Q: The target is an LLM class flavin-dependent oxidoreductase from Actinomycetota: MGSFKTEAIAFDSSDTSPVVREMDSLADRGDGLGWINIGPGLRDDQIERLPAPTMLGRWFSGRGPAVPMATWTPPRGASTGALPTIGVEHGAGPKALDRLGDAGAPLPAGWRKVQDHAKNGIVVQPAAGASHDEVLGWLLSACWALCPIEIEDHWLAEVHRPG

The starting minibinder is: RRTAYLLYFKKEGFVRAVTKIFPELAEETRRLAGEAYDALMAEVESDPDVDEDEVLRRFQEAASEIFAELADEALS

Predicted structure:
Amino acid sequence: MGSFKTEAIAFDSSDTSPVVREMDSLADRGDGLGWINIGPGLRDDQIERLPAPTMLGRWFSGRGPAVPMATWTPPRGASTGALPTIGVEHGAGPKALDRLGDAGAPLPAGWRKVQDHAKNGIVVQPAAGASHDEVLGWLLSACWALCPIEIEDHWLAEVHRPG
Amino acid sequence: RRTAYLLYFKKEGFVRAVTKIFPELAEETRRLAGEAYDALMAEVESDPDVDEDEVLRRFQEAASEIFAELADEALS
Repeated sequence: MGSFKTEAIAFDSSDTSPVVREMDSLADRGDGLGWINIGPGLRDDQIERLPAPTMLGRWFSGRGPAVPMATWTPPRGASTGALPTIGVEHGAGPKALDRLGDAGAPLPAGWRKVQDHAKNGIVVQPAAGASHDEVLGWLLSACWALCPIEIEDHWLAEVHRPG
Repeated sequence: RRTAYLLYFKKEGFVRAVTKIFPELAEETRRLAGEAYDALMAEVESDPDVDEDEVLRRFQEAASEIFAELADEALS
């Protein structure tokens, strides 16, 4: 099975092509291996204002991390369990998909809700015909809408591929 | 605080992705990644001079070892 190599990509919405190319590359493997983590590229002063992700904080909150973190995983063959997924951890509480719909980021037609939990976040499966541009665009919109602090159009993607 | 944020980011991303790859090992995946995370967070919280890049690198190394162990278990 081997190890994974990690590459970081800083990007903004004006040029998502480096991340889309990595999504294409992982999907073309067809084995379901690899993943991409995506989240806001926060300044140090923004991070200082966030609650610490301590064990004690988790005990009292019942929610995920204050700043959303998304994970995209590639498809694996034809099986239903191998479809690509988007997971978004967040601290915005229950019914996050409804909140996203109200904020202008409704789940697109044909996409499937797998999970919408206050603590464990959301998991969705894009429709089979969705482009990686569409998937990434929705993911950024979701992170933006679920983030409790004002963020800039600066993002970090961490690409993990079989090495 | 930045080190803690980034370490949590890496841990949760690992768990979510690996749980999709080996769903039958979800509990073990979260336990092992959590133990590695807890150990490094203890160092971060106890040492004001901790090297951020080194802590993050050590987590990545631990995650790679955890993945290899889980993969061997899934194939056995």

A: All structures and outcomes here come from computed predictions, not from measurements of binding.

Q: The first design puts lysine in place of the binder's Glu12, which touches the target's Met69 and sits near its like-charged Glu89. What happens?

A: Predicted binding is about the same, so the start remains the running best. Lysine forms a salt bridge with Glu89 but gives up Met69, and the two changes may cancel.

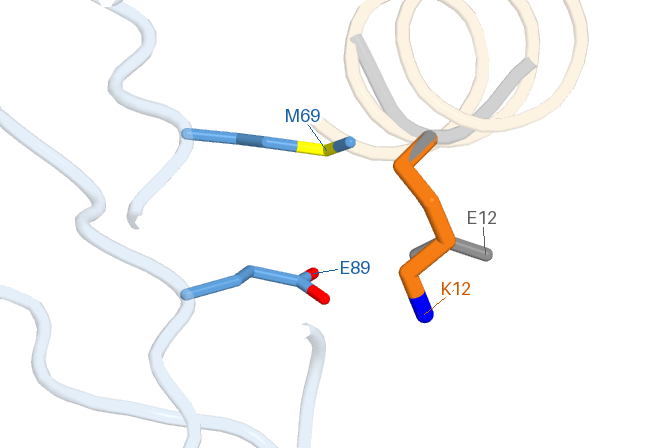
Lysine (orange) in place of the binder's Glu12 (gray), with target Met69 and Glu89 in blue. In every panel, a dashed line is a polar contact in that particular model; only those that persist from model to model count as bonds in the text.

Q: What about tryptophan in place of Ile21, which rests against the target's Leu33 from the binder's first helix?

A: That design is expected to be a weaker binder. It cannot be placed reliably on the target, so its contacts offer no explanation, though the ring may simply be too large.

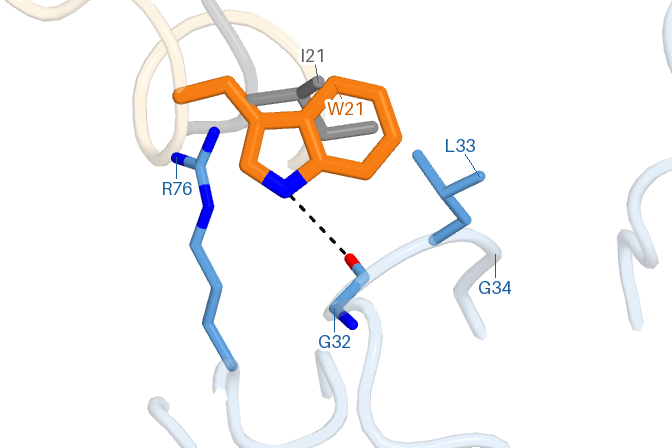
Tryptophan in place of Ile21, with target Gly32, Leu33, Gly34 and Arg76.

Q: On the same helix, Phe9 touches the target's Asn37, Ile38, Met69 and Glu158. How does arginine fare in its place?

A: It is predicted to be very helpful, and this design becomes the running best. Arg9 lies against target Val67 and Met69 and hydrogen-bonds to the backbone of Val67 and Pro68. That loop's carbonyls probably reward a long hydrogen-bond donor, which phenylalanine is not. The binder's Gly13 also gains a backbone hydrogen bond to target Asn37.

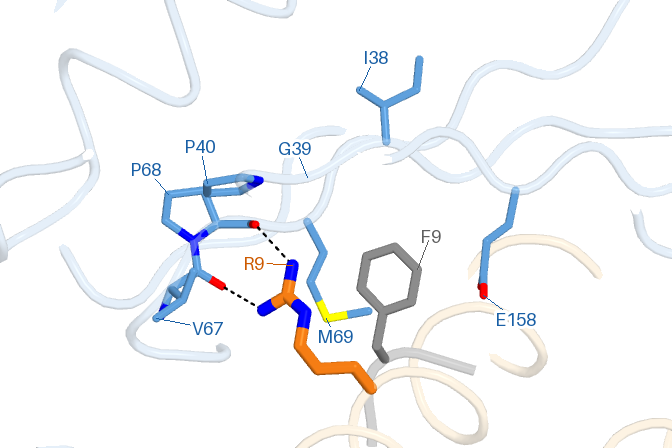
Arginine in place of Phe9, with target Val67, Pro68, Met69 and Glu158.

Q: And methionine in place of that Arg9, with its bonds to the target loop?

A: Expect a much weaker binder, so arginine stays. No dependable arrangement of the complex emerges. Methionine is long and flexible but cannot donate those hydrogen bonds, which suggests that reach alone is insufficient.

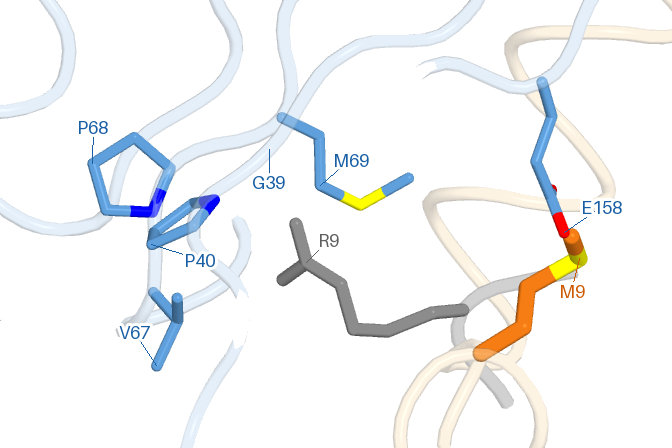
Methionine in place of Arg9, laid onto the earlier design's pose, with target Val67, Pro68 and Met69.

Q: The binder's Ala4, early in the first helix, only grazes target Pro53. What does tryptophan do in its place?

A: The mutation is predicted to be very harmful. The ring reaches target Ile47, Leu50 and Pro53, but the binder shifts. Its Arg9 trades the bonds to target Val67 and Pro68 for one to Pro40, and its Arg2 loses a salt bridge to target Asp44. Making room for the ring seems to disturb better interactions.

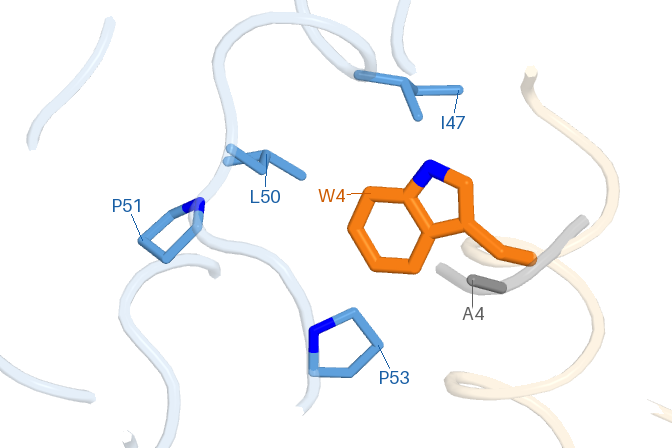
Tryptophan in place of Ala4, with target Ile47, Leu50 and Pro53.

Q: In the running best, Lys20 on the first helix pairs with target Glu89 and touches Val123. How about leucine in its place?

A: This is expected to be a stronger binder and becomes the running best, keeping Arg9. Leucine settles against target Thr71, Thr73 and Val123, whose methyl groups probably suit a nonpolar partner. The binder's Arg16 also picks up target Thr71 and a hydrogen bond to the Asn120 backbone.

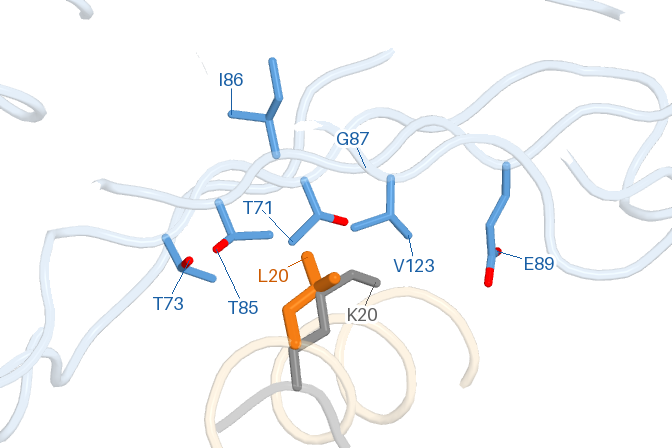
Leucine in place of Lys20, with target Thr71, Thr73, Glu89 and Val123.

Q: What of methionine in place of Tyr8, a first-helix residue that brushes target Pro65?

A: It is predicted to be harmless, without earning a place in the running best. Methionine makes only faint contact with target Met55, apparently exchanging one marginal interaction for another.

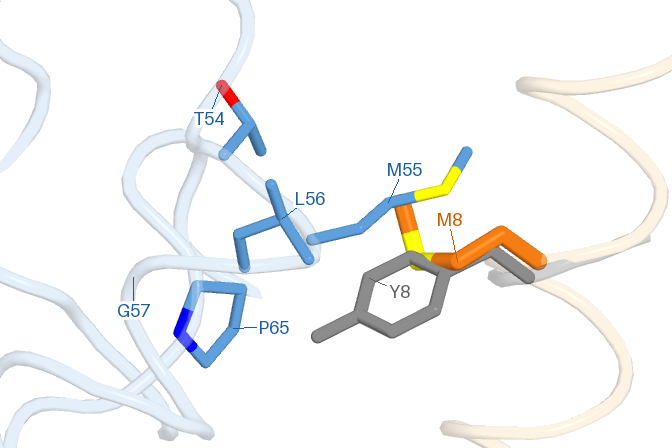
Methionine in place of Tyr8, with target Met55 and Pro65.

Q: Midway along that helix, the Gly13 backbone hydrogen-bonds to target Asn37. What follows from tyrosine in its place?

A: A weaker binder is expected. Tyrosine contacts target Asn37 and Met69 and bonds to the Ile38 backbone, but the binder's Arg9 loses its hold on target Val67. The ring may crowd the arginine, one helical turn away.

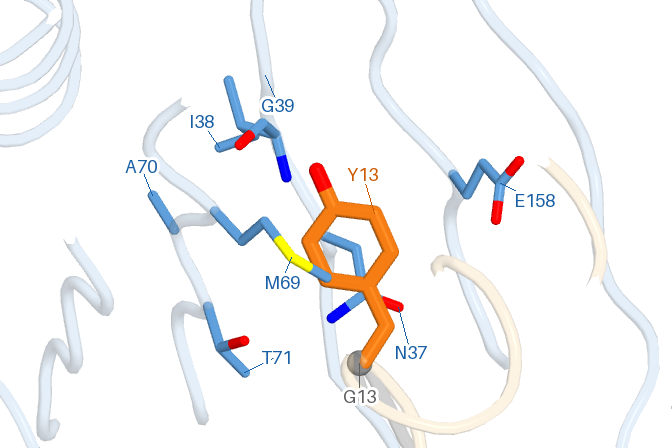
Tyrosine in place of Gly13, with target Asn37, Ile38 and Met69.

Q: The binder's Arg16 touches target Thr71, forms a salt bridge with Glu89 and bonds to the Asn120 backbone. What if methionine takes its place?

A: The mutation is predicted to be helpful, and it joins Arg9 and Leu20 in the running best. Methionine lies across target Thr71, Gly87 and Glu89, while the binder's Leu20 extends to target Thr85 and Ile86. A closer nonpolar fit on these strands plausibly outweighs the lost polar bonds.

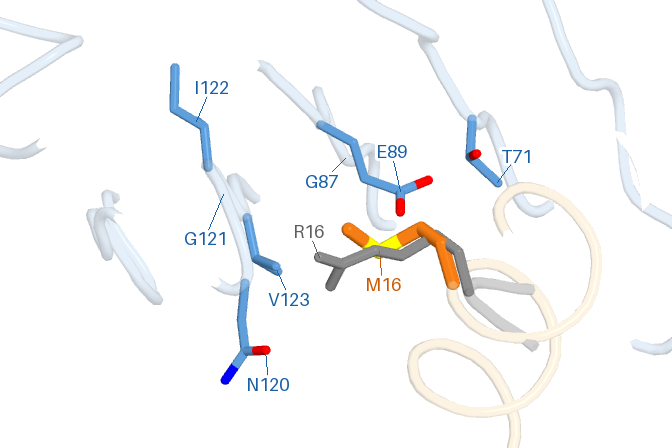
Methionine in place of Arg16, with target Thr71, Gly87, Glu89 and Asn120.

Q: On the binder's third helix, Phe67 meets the target's Phe4, Leu33 and Trp35. How does isoleucine do in its place?

A: It is predicted to be harmful. Isoleucine keeps target Phe4 and Trp35 but exchanges Leu33 for Met1. A smaller, branched side chain probably fills this aromatic patch less well than a flat ring.

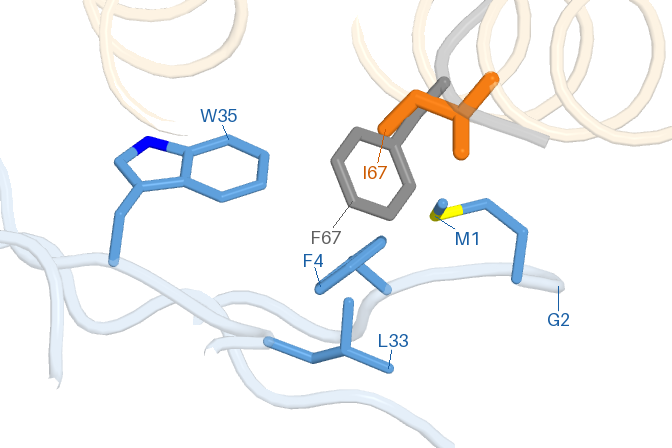
Isoleucine in place of Phe67, with target Met1, Phe4, Leu33 and Trp35.

Q: And asparagine in place of the binder's Tyr8, which now lies against target Pro53 and Pro65?

A: Expected binding hardly moves, and the running best stands. Asparagine retains only Pro53, so the ring's contact with Pro65 appears dispensable.

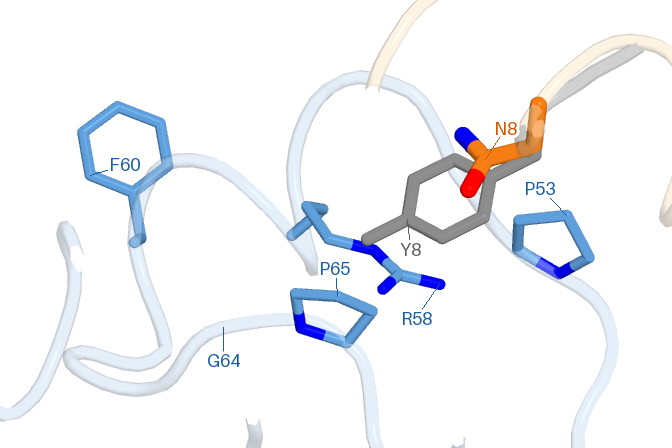
Asparagine in place of Tyr8, with target Pro53 and Pro65.

Q: Phe14, on the binder's first helix, leans on target Trp35. What comes of valine in its place?

A: That design is expected to be a far weaker binder. Valine still touches Trp35, but the binder's Gly13 loses its bond to target Asn37, and its Arg9 and Ala4 lose packing against target Val67 and Pro53, respectively. The large ring may seat the whole helix.

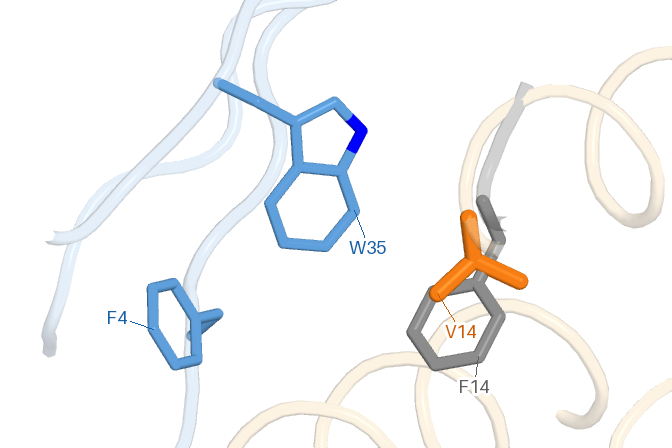
Valine in place of Phe14, with target Phe4 and Trp35.

Q: How about threonine in place of Ser64, which touches target Ser3 from the third helix?

A: The prediction is neutral, so serine stays. Threonine keeps the same contact, and its extra methyl group seems to fit without adding anything.

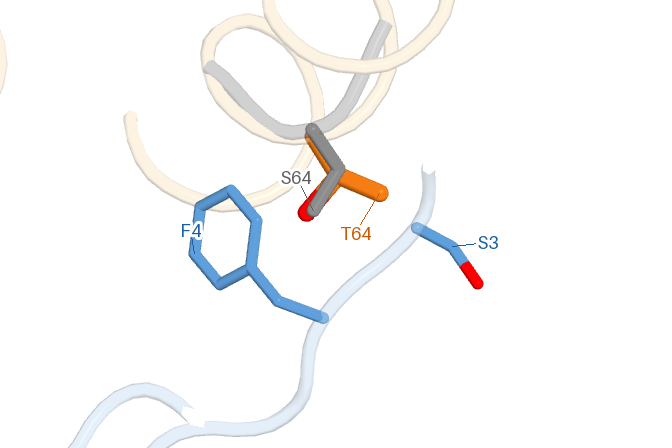
Threonine in place of Ser64, with target Ser3 and Phe4.

Q: One turn earlier, the binder's Gln60 hydrogen-bonds to target Thr6. What does serine do in its place?

A: It is predicted to be harmless, though it is not carried forward. Serine has no lasting contact with the target. The glutamine's bond is probably worth little, perhaps because water can replace it.

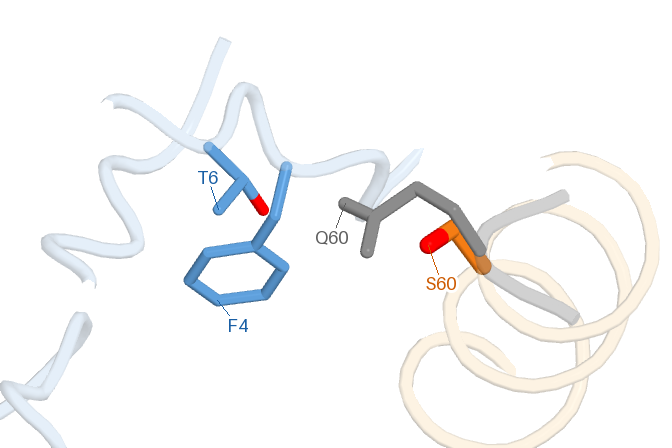
Serine in place of Gln60, with target Phe4 and Thr6.

Q: The binder's Ile21 now rests against target Thr73. What about tyrosine in its place?

A: A much weaker binder is expected. Tyrosine bonds to the backbone of target Gly32 and Gly34 and contacts Thr73 and Arg76, while the binder's Phe67 loses target Leu33. These contacts do not readily explain so large a drop, but together with the tryptophan result it suggests that bulky rings fit poorly here.

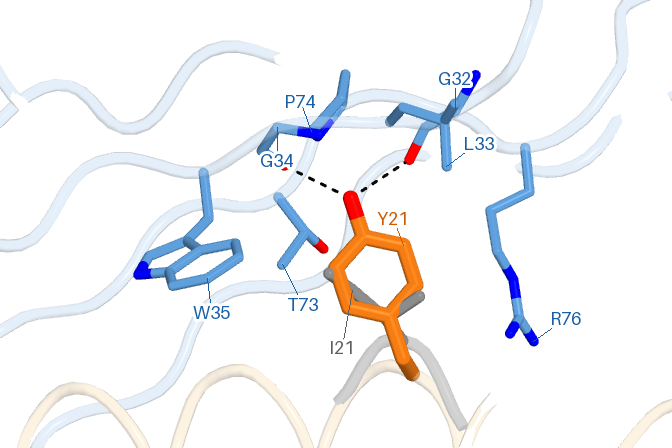
Tyrosine in place of Ile21, with target Gly32, Gly34, Thr73 and Arg76.

Q: At the start of the first helix, Arg2 forms a salt bridge with target Asp44. How does histidine fare in its place?

A: Predicted binding is essentially unchanged, as is the running best. Histidine hydrogen-bonds to Asp44 and touches target Ile47, which may make up for the salt bridge.

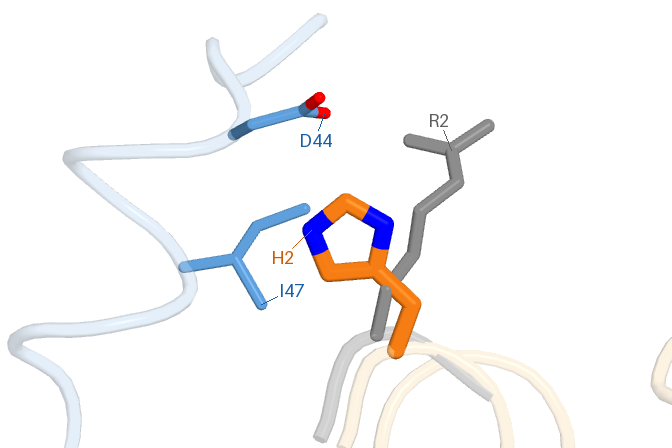
Histidine in place of Arg2, with target Asp44 and Ile47.

Q: What happens with leucine in place of the binder's Ser64, the residue against target Ser3?

A: This mutation is predicted to be harmful. Leucine contacts target Phe4 instead of Ser3. Since threonine is tolerated, the position seems to prefer something small and polar.

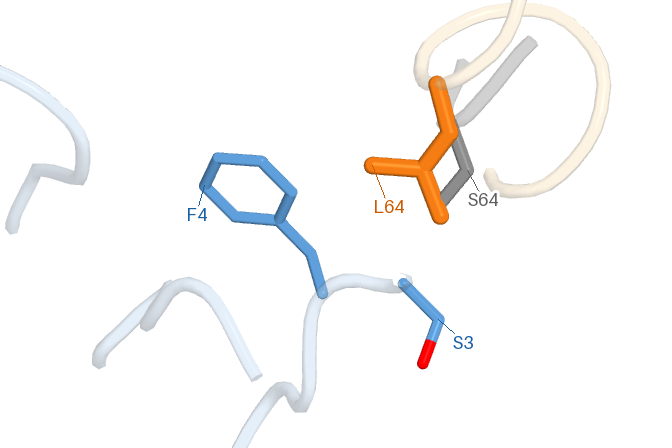
Leucine in place of Ser64, with target Ser3 and Phe4.

Q: On the binder's second helix, Arg30 just reaches target Asn120. And tyrosine in its place?

A: The design is expected to bind about as well, and arginine stays. Tyrosine also only skims Asn120, so this position probably lies too far out to matter much.

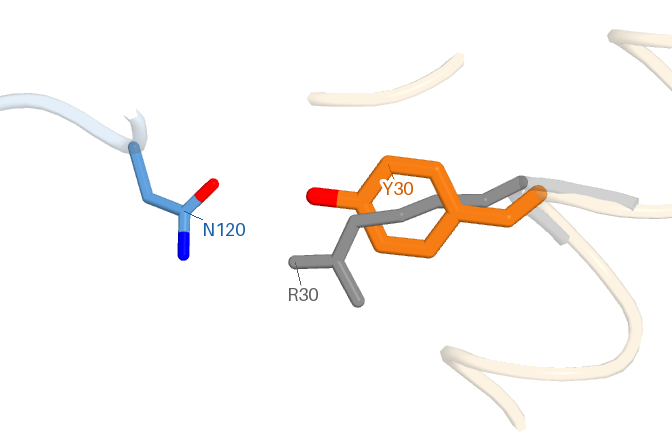
Tyrosine in place of Arg30, with target Asn120.

Q: What about phenylalanine in place of the binder's Arg2, the partner of target Asp44?

A: It is predicted to be harmless but no improvement. The ring lies along target Asp44, Ile47 and Glu48, suggesting that surface contact can stand in for charge pairing on this target helix.

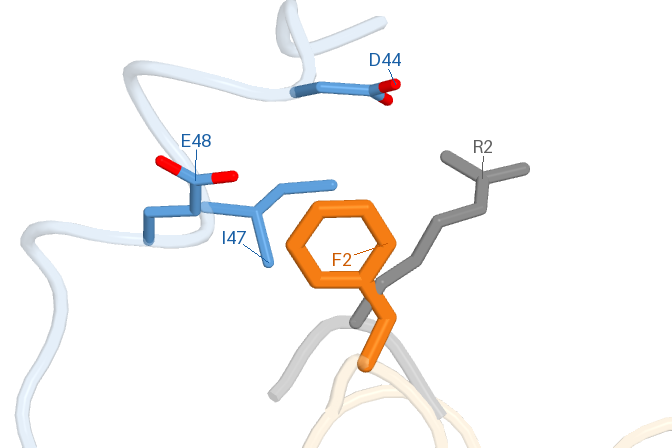
Phenylalanine in place of Arg2, with target Asp44, Ile47 and Glu48.

Q: Which design is best overall?

A: It is the one with arginine in place of Phe9, methionine in place of Arg16 and leucine in place of Lys20, and it is expected to be a far stronger binder than the start. Its sequence is: RRTAYLLYRKKEGFVMAVTLIFPELAEETRRLAGEAYDALMAEVESDPDVDEDEVLRRFQEAASEIFAELADEALS

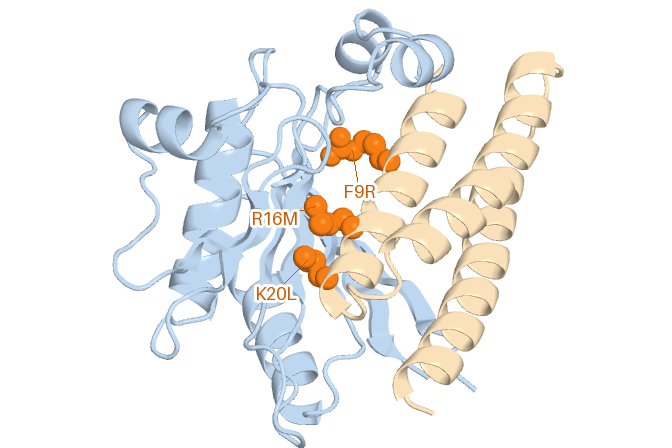
The whole final complex, with the target pale blue, the binder pale orange, and the binder's Arg9, Met16 and Leu20 side chains as orange spheres.

Q: What does this target want from a binder?

A: The predictions favor an interface carried mainly by the binder's first helix. Position 9 wants arginine, which can donate hydrogen bonds to the target backbone at Val67 and Pro68. Positions 16 and 20 do better with nonpolar methionine and leucine than with positive charges, against the target strands around Thr71. Phenylalanine is preferred at position 14 and at position 67 on the third helix, both beside target Trp35. Binder positions 2, 8, 12, 30 and 60 tolerate the mutations tried.

The predictions disfavor large rings at binder positions 4, 13 and 21, leucine at 64, and smaller branched side chains at 14 and 67. Extra contacts are no guarantee of stronger predicted binding, especially when they disturb the binder's Arg9.